# Side-chain swaps in a minibinder against a putative bacterial acetyltransferase

Target, the putative acetyltransferase: MTSHKYLYPKYENKLNFPNKFSRLIWNFVYIFFFRPFSFPLFNGWRIFLLRLFGAKIGSGCKIHASAKFWAPWNFEVGHRTAIASGVNCYNPGKIIIGNKVAISQYTFLCTATHDYTSRKYPLVTKTITIHDWCWVAADAFISPGITIGQGSIVGARAVVTKDVAPWTVVAGNPAKFIKNRVFKD

Starting binder, 67 residues: MTKEEFAADKKKLFELMMDMLLAETAEELEALVAEAKEVYERVKKYSDDFDFFYSAVQDAREELAEN

Here is the predicted structure of the unmutated complex.
């Protein structure tokens, strides 16, 4: 068989350095140039470093120095979004966050799991999408592949295992839909 | 309060709470907290969606005071 060419776009074959090498460089930069620059006035510097490594970040964002990014090139966030201290953007897959979103302290955004049905336990990645106007309270866990709909609230310490409909409140482990949209009277 | 007024207040409250997290000075933060509290008092009569309001205020104060 002499056909070594892909039959569909080769765009991915023009890909960057291997993930391991890029991550090594980023980890070095994180340890020495990102994390130590924790004062609020260095917010622009931290965002610059994330963008330099491929992150797409809108204007007016605040990203705490203790937030972690597995791969900045898989991170996208819109305008006026806050990423608080200790947030773990565990993004071997993509994390896509909209505008005016709050991701509160120590929340874990997990885009990867292992396929435990395979002997080698290969890494499987699934995109997390958090739409505009969401508030994810402290210590939440967002599972791989979850979409959080516009205007939704995720309660503190919630474990989100299913998509969250727009304009809803979820809480608990596993997080349950809690709708409170009626007028009291 | 009409459904439209309530929806506008919920959006306004969320925006003020977001602005609290983005505040750069304690003076700015406390002005936002005062305005947000007024809106929160109206919203809480009709919804418990923002029961975390005061914990969010505390979080904003702690983030600003860090380093």

The site consists mostly of target loops. In the starting model, binder helix 1 lies across the target's Trp133, Trp135 and Ala102, with salt bridges to Arg80 and Lys100. Helix 3 also meets Trp135 and continues toward a polar patch around the target's His64, Ser85 and Gln105. The binder loop before helix 3 sits near the target's C-terminal stretch.

All structures and outcomes here are computer predictions, not measurements. Each step alters the parent, meaning the best design so far, and is compared with it.

## Step 1: phenylalanine in place of Met18

Binder Met18, in helix 1, rests against the target's Thr81, Lys100, Val101 and Ala102. With phenylalanine there, computed binding goes down, and the starting design remains the parent.

The variant cannot be placed reliably on the target, so its contacts are unknown. Flexible methionine may follow this surface in a way that a rigid ring cannot.

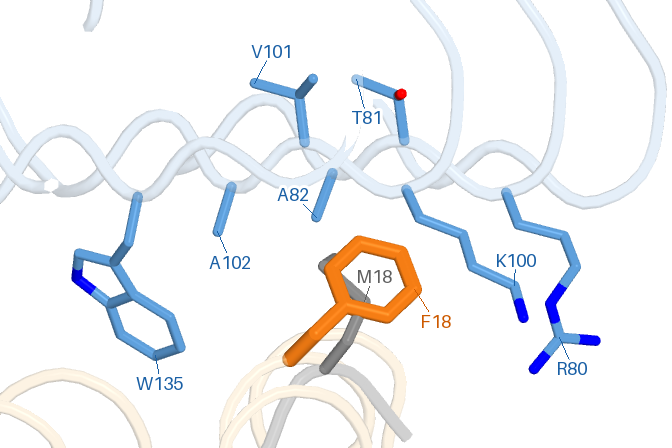
Phenylalanine (orange) in place of binder Met18 (gray), with target residues in blue, including Thr81, Lys100, Val101 and Ala102. In every panel, a dashed line is a polar contact in that particular model; the text counts only contacts that most of the models share.

## Step 2: arginine in place of Ser47, histidine in place of Glu63

Ser47, in a binder loop, only grazes the target's Lys184. Glu63, in helix 3, lies against the target's Ala84 and Ser85 and hydrogen-bonds to Ser85 and Gln105. Together the swaps are predicted to be deleterious, and neither is kept.

No dependable structure emerges. Arginine might be repelled by the nearby lysine, or histidine might fit the polar patch poorly, but this step cannot separate the two.

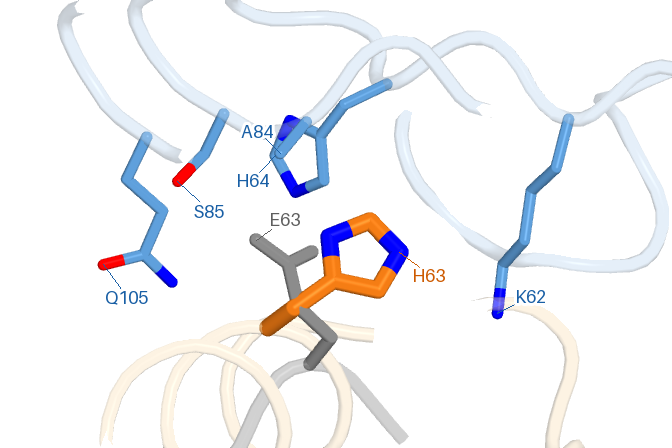
Histidine in place of binder Glu63, near the target's His64, Ala84, Ser85 and Gln105.

## Step 3: glutamine in place of Lys10

Lys10 of binder helix 1 makes only glancing contact with the target's Arg181. Glutamine brings a large predicted gain, and this variant becomes the parent.

Gln10 settles against the target's Phe183, and binder Phe14 gains contact with the target's Lys100. A plausible reason is that the swap removes a positive charge beside Arg181 while keeping a polar side chain of moderate size.

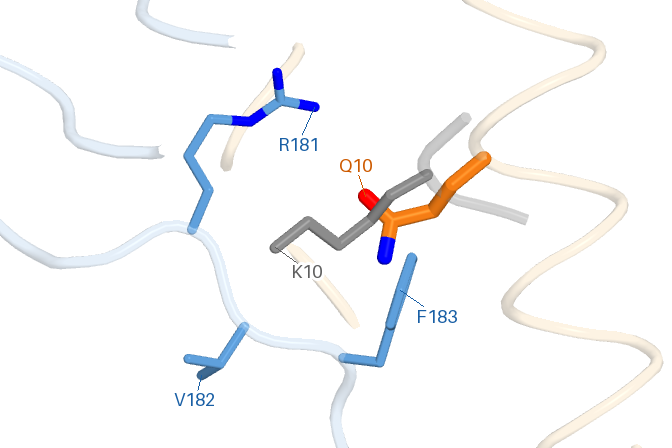
Glutamine in place of binder Lys10, beside the target's Arg181, Val182 and Phe183.

## Step 4: isoleucine in place of Phe14

Binder Phe14, midway along helix 1, presses against the target's Lys100, Trp133 and Trp135. Predicted affinity is far lower with isoleucine, so phenylalanine stays.

The modelled complex is too uncertain to inspect. Both residues are hydrophobic, which suggests that shape matters: a short, branched side chain probably cannot span the tryptophans as a broad ring does.

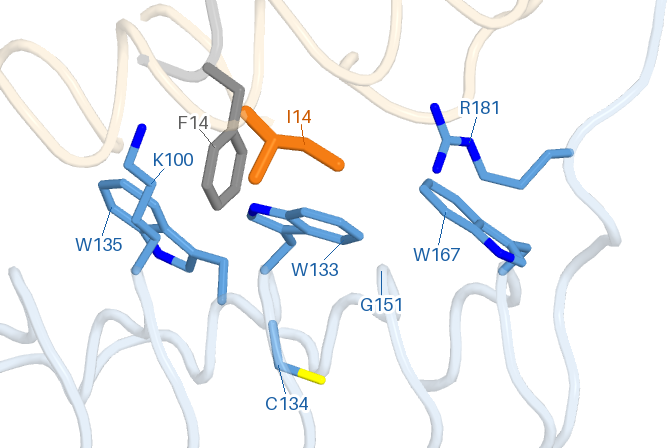
Isoleucine in place of binder Phe14, with target residues including Lys100, Trp133 and Trp135.

## Step 5: tryptophan in place of Asp49

In the current parent, the binder's loop residue Asp49 forms salt bridges with the target's Lys179 and Arg181. The swap gives a large predicted loss and is dropped.

There is no trustworthy placement to read new contacts from. Tryptophan cannot form salt bridges and is much bulkier than aspartate, so lost charge pairing, crowding or both could be responsible.

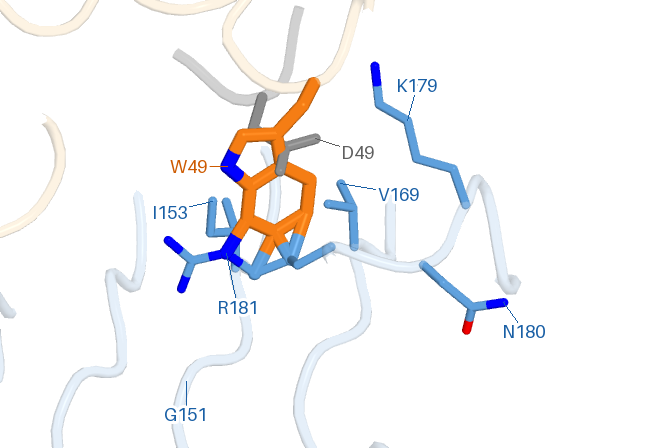
Tryptophan in place of binder Asp49, near the target's Val169, Lys179 and Arg181.

## Step 6: aspartate in place of Glu24, histidine in place of Asn67

Glu24, in the loop after binder helix 1, brushes the target's Pro40. Asn67, the binder's last residue, leans on the target's Phe39. Computed binding goes up, and both swaps pass into the parent.

Asp24 forms a salt bridge with the target's Lys62, while the backbone hydrogen bond from binder Leu21 to that lysine disappears. His67 keeps the contact with Phe39. The shorter acid may place its charge better, and histidine's ring may suit an aromatic neighbour, but neither swap is tested alone.

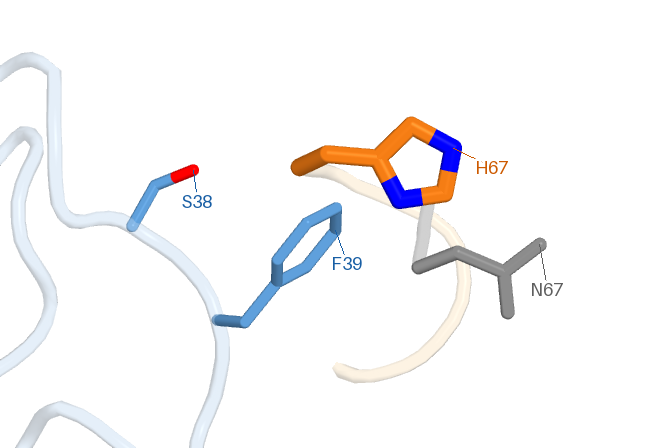
Histidine in place of binder Asn67, by the target's Ser38 and Phe39, with the old binder overlaid on the new pose.

## Step 7: threonine in place of Ala56

Binder Ala56, in helix 3, just reaches the target's Trp135. Threonine is predicted to be about neutral, and the parent keeps alanine.

Thr56 sits more fully against Trp135. However, binder Glu63 loses its packing against the target's Ala84 and Ser85, and binder Glu66 loses a hydrogen bond to Ser85. Closer contact at one point on the helix may be offset farther along it.

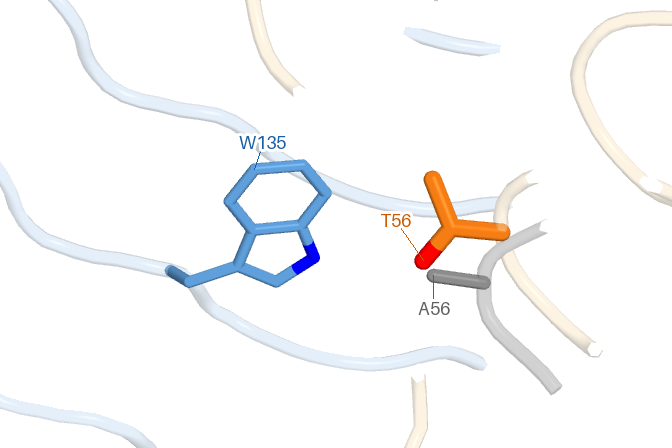
Threonine in place of binder Ala56, next to the target's Trp135.

## Step 8: valine in place of Leu21, glutamate in place of Asp49

Leu21, late in binder helix 1, touches the target's Ala82, Ala102 and Trp135, while binder Asp49 pairs with the target's Lys179 and Arg181. Computed binding goes down sharply, and both swaps are discarded.

The variant has no reliable bound arrangement. Valine may be too short to reach Trp135, and glutamate, though still acidic, may hold its charge too far out. Either or both could account for the result.

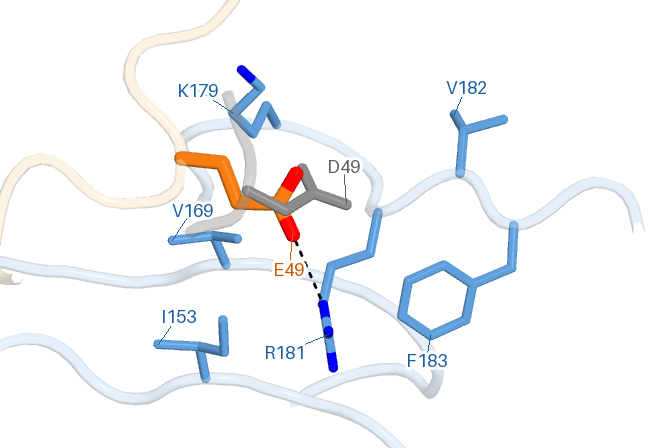
Glutamate in place of binder Asp49, with target residues including Lys179, Arg181 and Val182.

## Step 9: tyrosine in place of Ser47

In this parent, the binder's loop residue Ser47 has no lasting contact with the target. Tyrosine is predicted to be strongly deleterious, so serine remains.

Tyr47 reaches the target's Val169 and Asn180, but the binder shifts. Its Phe14 leaves the target's Trp133 and Trp135 for Gly151, Ile153 and Trp167, and its Asp48 loses a salt bridge with Lys179. Making room for the ring seems to cost contacts that matter more than those it adds.

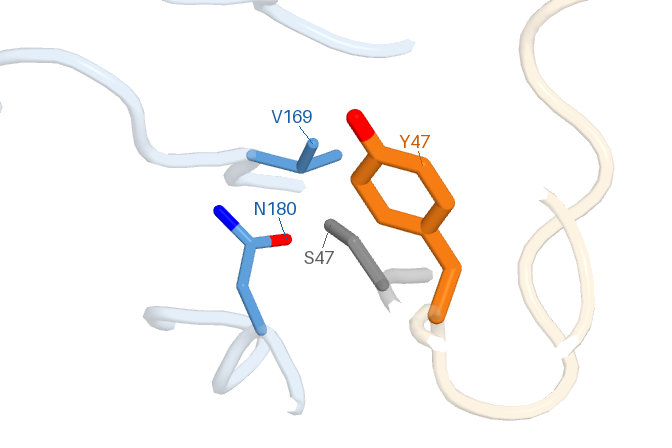
Tyrosine in place of binder Ser47, by the target's Val169 and Asn180, with the old binder overlaid on the new pose.

## Step 10: leucine in place of Phe50

Phe50, in the same binder loop, has only marginal contact with the target's Arg181. The result is a large predicted loss, and the parent is unchanged.

Leu50 makes no persistent target contact. Binder Phe6 picks up the target's Phe183, but salt bridges vanish between binder Glu15 and the target's Lys100, and between binder Asp49 and the target's Lys179 and Arg181. Phe50 may therefore act indirectly, holding the binder in a shape that lets other residues reach their partners.

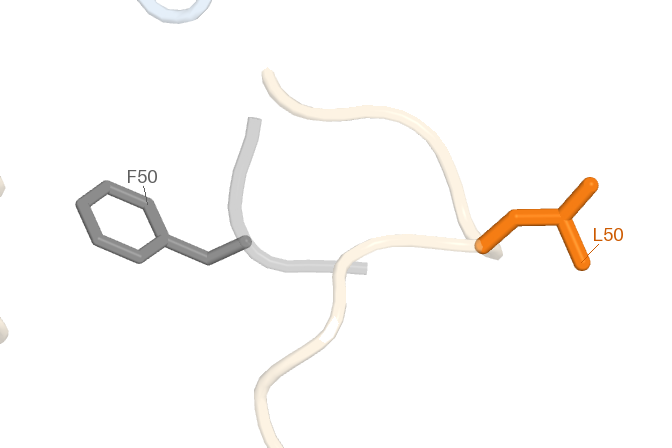
Leucine in place of binder Phe50, with the old binder overlaid on the new pose and no target residue near enough to draw.

## Step 11: serine in place of Glu63

Binder Glu63 still lies against the target's Ala84 and hydrogen-bonds to Ser85 and Gln105. With serine, predicted affinity is essentially unchanged, and glutamate is retained.

Ser63 trades those contacts for a backbone hydrogen bond with the target's His64. Glutamate's hydrogen bonds thus appear replaceable, perhaps because water can satisfy the same groups. Their removal alone is unlikely to explain step 2.

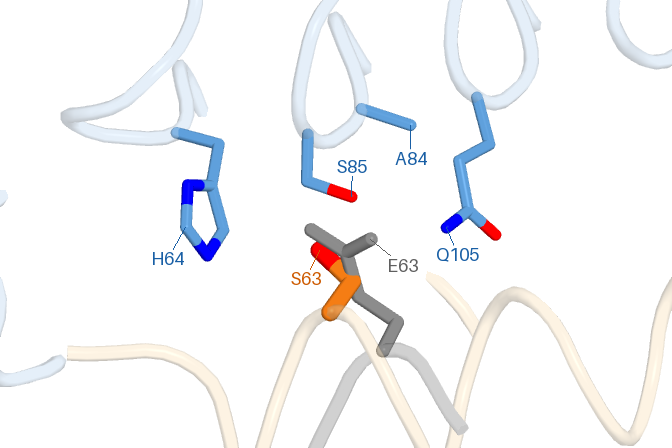
Serine in place of binder Glu63, among the target's His64, Ala84, Ser85 and Gln105.

## Step 12: tryptophan in place of Gln10

Binder Gln10, carried since step 3, rests on the target's Phe183. Predicted affinity is lower with tryptophan, which is not kept.

Trp10 touches the target's Trp167 and Arg181 as well as Phe183, so lost contact does not explain the result. This position may prefer a smaller, more polar side chain.

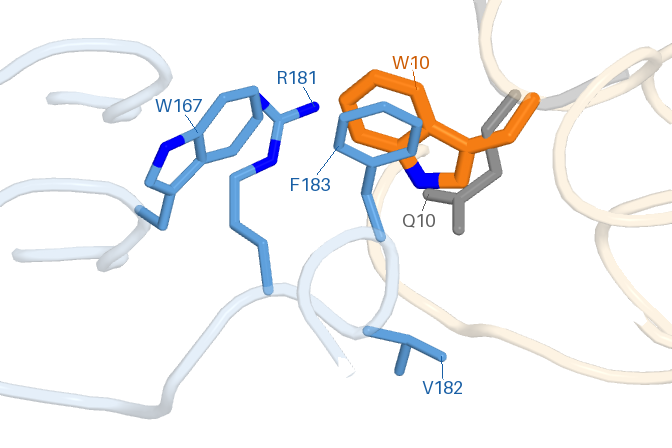
Tryptophan in place of binder Gln10, beside the target's Trp167, Arg181, Val182 and Phe183.

## Step 13: arginine in place of Leu21

Binder Leu21 covers a nonpolar patch formed by the target's Ala82, Ala102 and Trp135. Arginine is predicted to be beneficial and joins the parent.

Arg21 gives up the alanines, stays against Trp135 and extends to the target's Ser104, forming a hydrogen bond. Its long stem probably does some of leucine's packing, while its tip finds a polar partner that leucine cannot use.

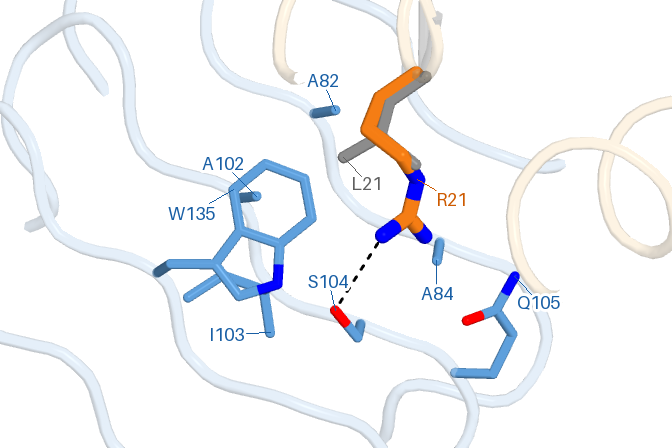
Arginine in place of binder Leu21, with target residues including Ala82, Ala102, Ser104 and Trp135.

## Step 14: threonine in place of Asp59

Asp59, in binder helix 3, contacts the target's Gln105 and makes a backbone hydrogen bond with it. The swap gives a predicted loss, so aspartate stays.

Thr59 still touches Gln105, but the hydrogen bond is gone. Threonine branches close to the main chain and may disturb the local helix geometry that the bond needs.

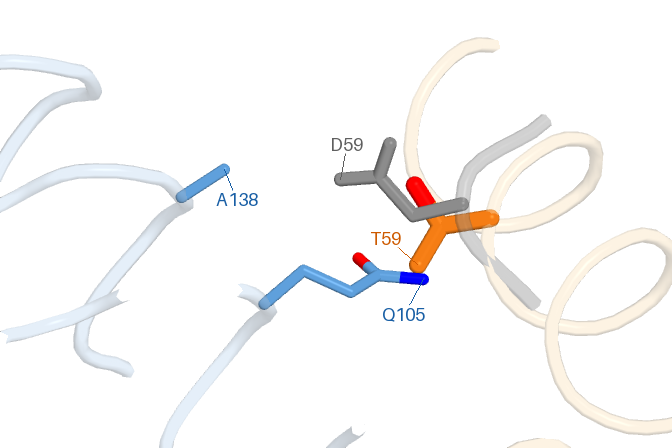
Threonine in place of binder Asp59, near the target's Gln105 and Ala138.

## Step 15: leucine in place of Gln10

In the present parent, binder Gln10 hydrogen-bonds to the backbone of the target's Val182. Computed binding goes down steeply with leucine, and glutamine is kept.

Leu10 only skims the target's Phe183. Along helix 1, Lys11 loses contact with the target's Trp133, and Phe14 with the target's Lys100 and Cys134. Leucine is close to glutamine in size but its side chain cannot hydrogen-bond, suggesting that the uncharged amide helps seat this helix.

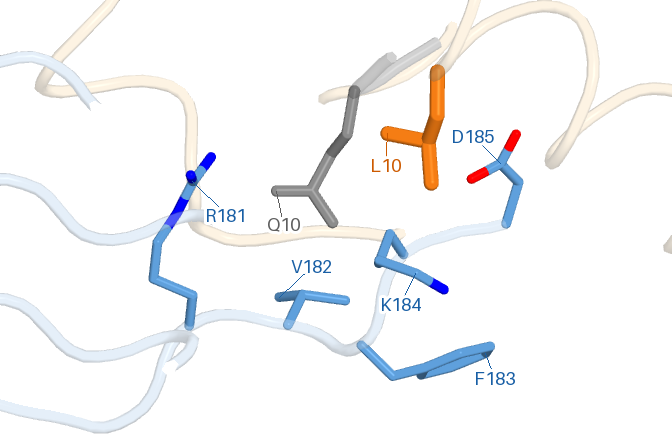
Leucine in place of binder Gln10, alongside the target segment from Arg181 to Asp185.

## The best design

The design from step 13 ranks highest, with predicted affinity far above that of the start. It carries glutamine in place of Lys10, arginine in place of Leu21, aspartate in place of Glu24 and histidine in place of Asn67.

Final binder: MTKEEFAADQKKLFELMMDMRLADTAEELEALVAEAKEVYERVKKYSDDFDFFYSAVQDAREELAEH

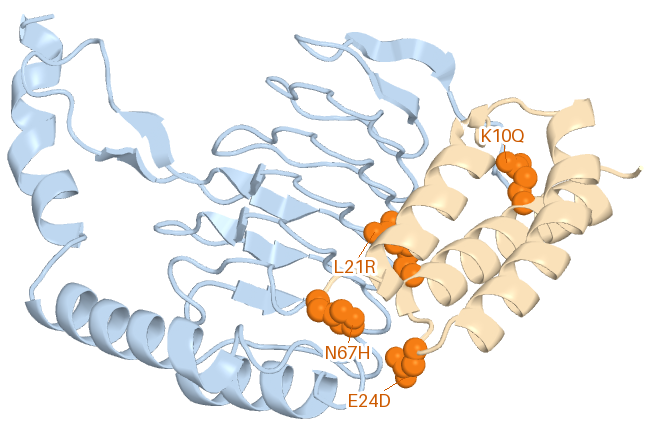
The whole final complex, with the target pale blue, the binder pale orange and side chains that differ from the start as orange spheres.

## What this target wants from a binder

The predictions favor a helix 1 that fits closely over the target's Trp133 and Trp135, with an aromatic ring at binder position 14 and flexible methionine at 18. At 21 they favor arginine, which both touches Trp135 and hydrogen-bonds to Ser104. At 10, uncharged, polar glutamine outranks lysine, tryptophan and leucine.

Around this core, binder acids meet the target's basic residues. Asp49 pairs with Lys179 and Arg181, and both variants that replace it bring large predicted losses, though one also changes position 21. Asp24 pairs with Lys62, but its predicted benefit is seen only together with His67. Binder Glu15, Asp19 and Asp48 also form modelled salt bridges but are never varied. In helix 3, aspartate is favored over threonine at 59, while 56 tolerates threonine and 63 tolerates serine.

The predictions argue against bulky side chains at binder positions 47 and 49, and against trimming Phe50 to leucine, even though it hardly meets the target. They favor preserving the way the whole binder sits over adding contact at any single position.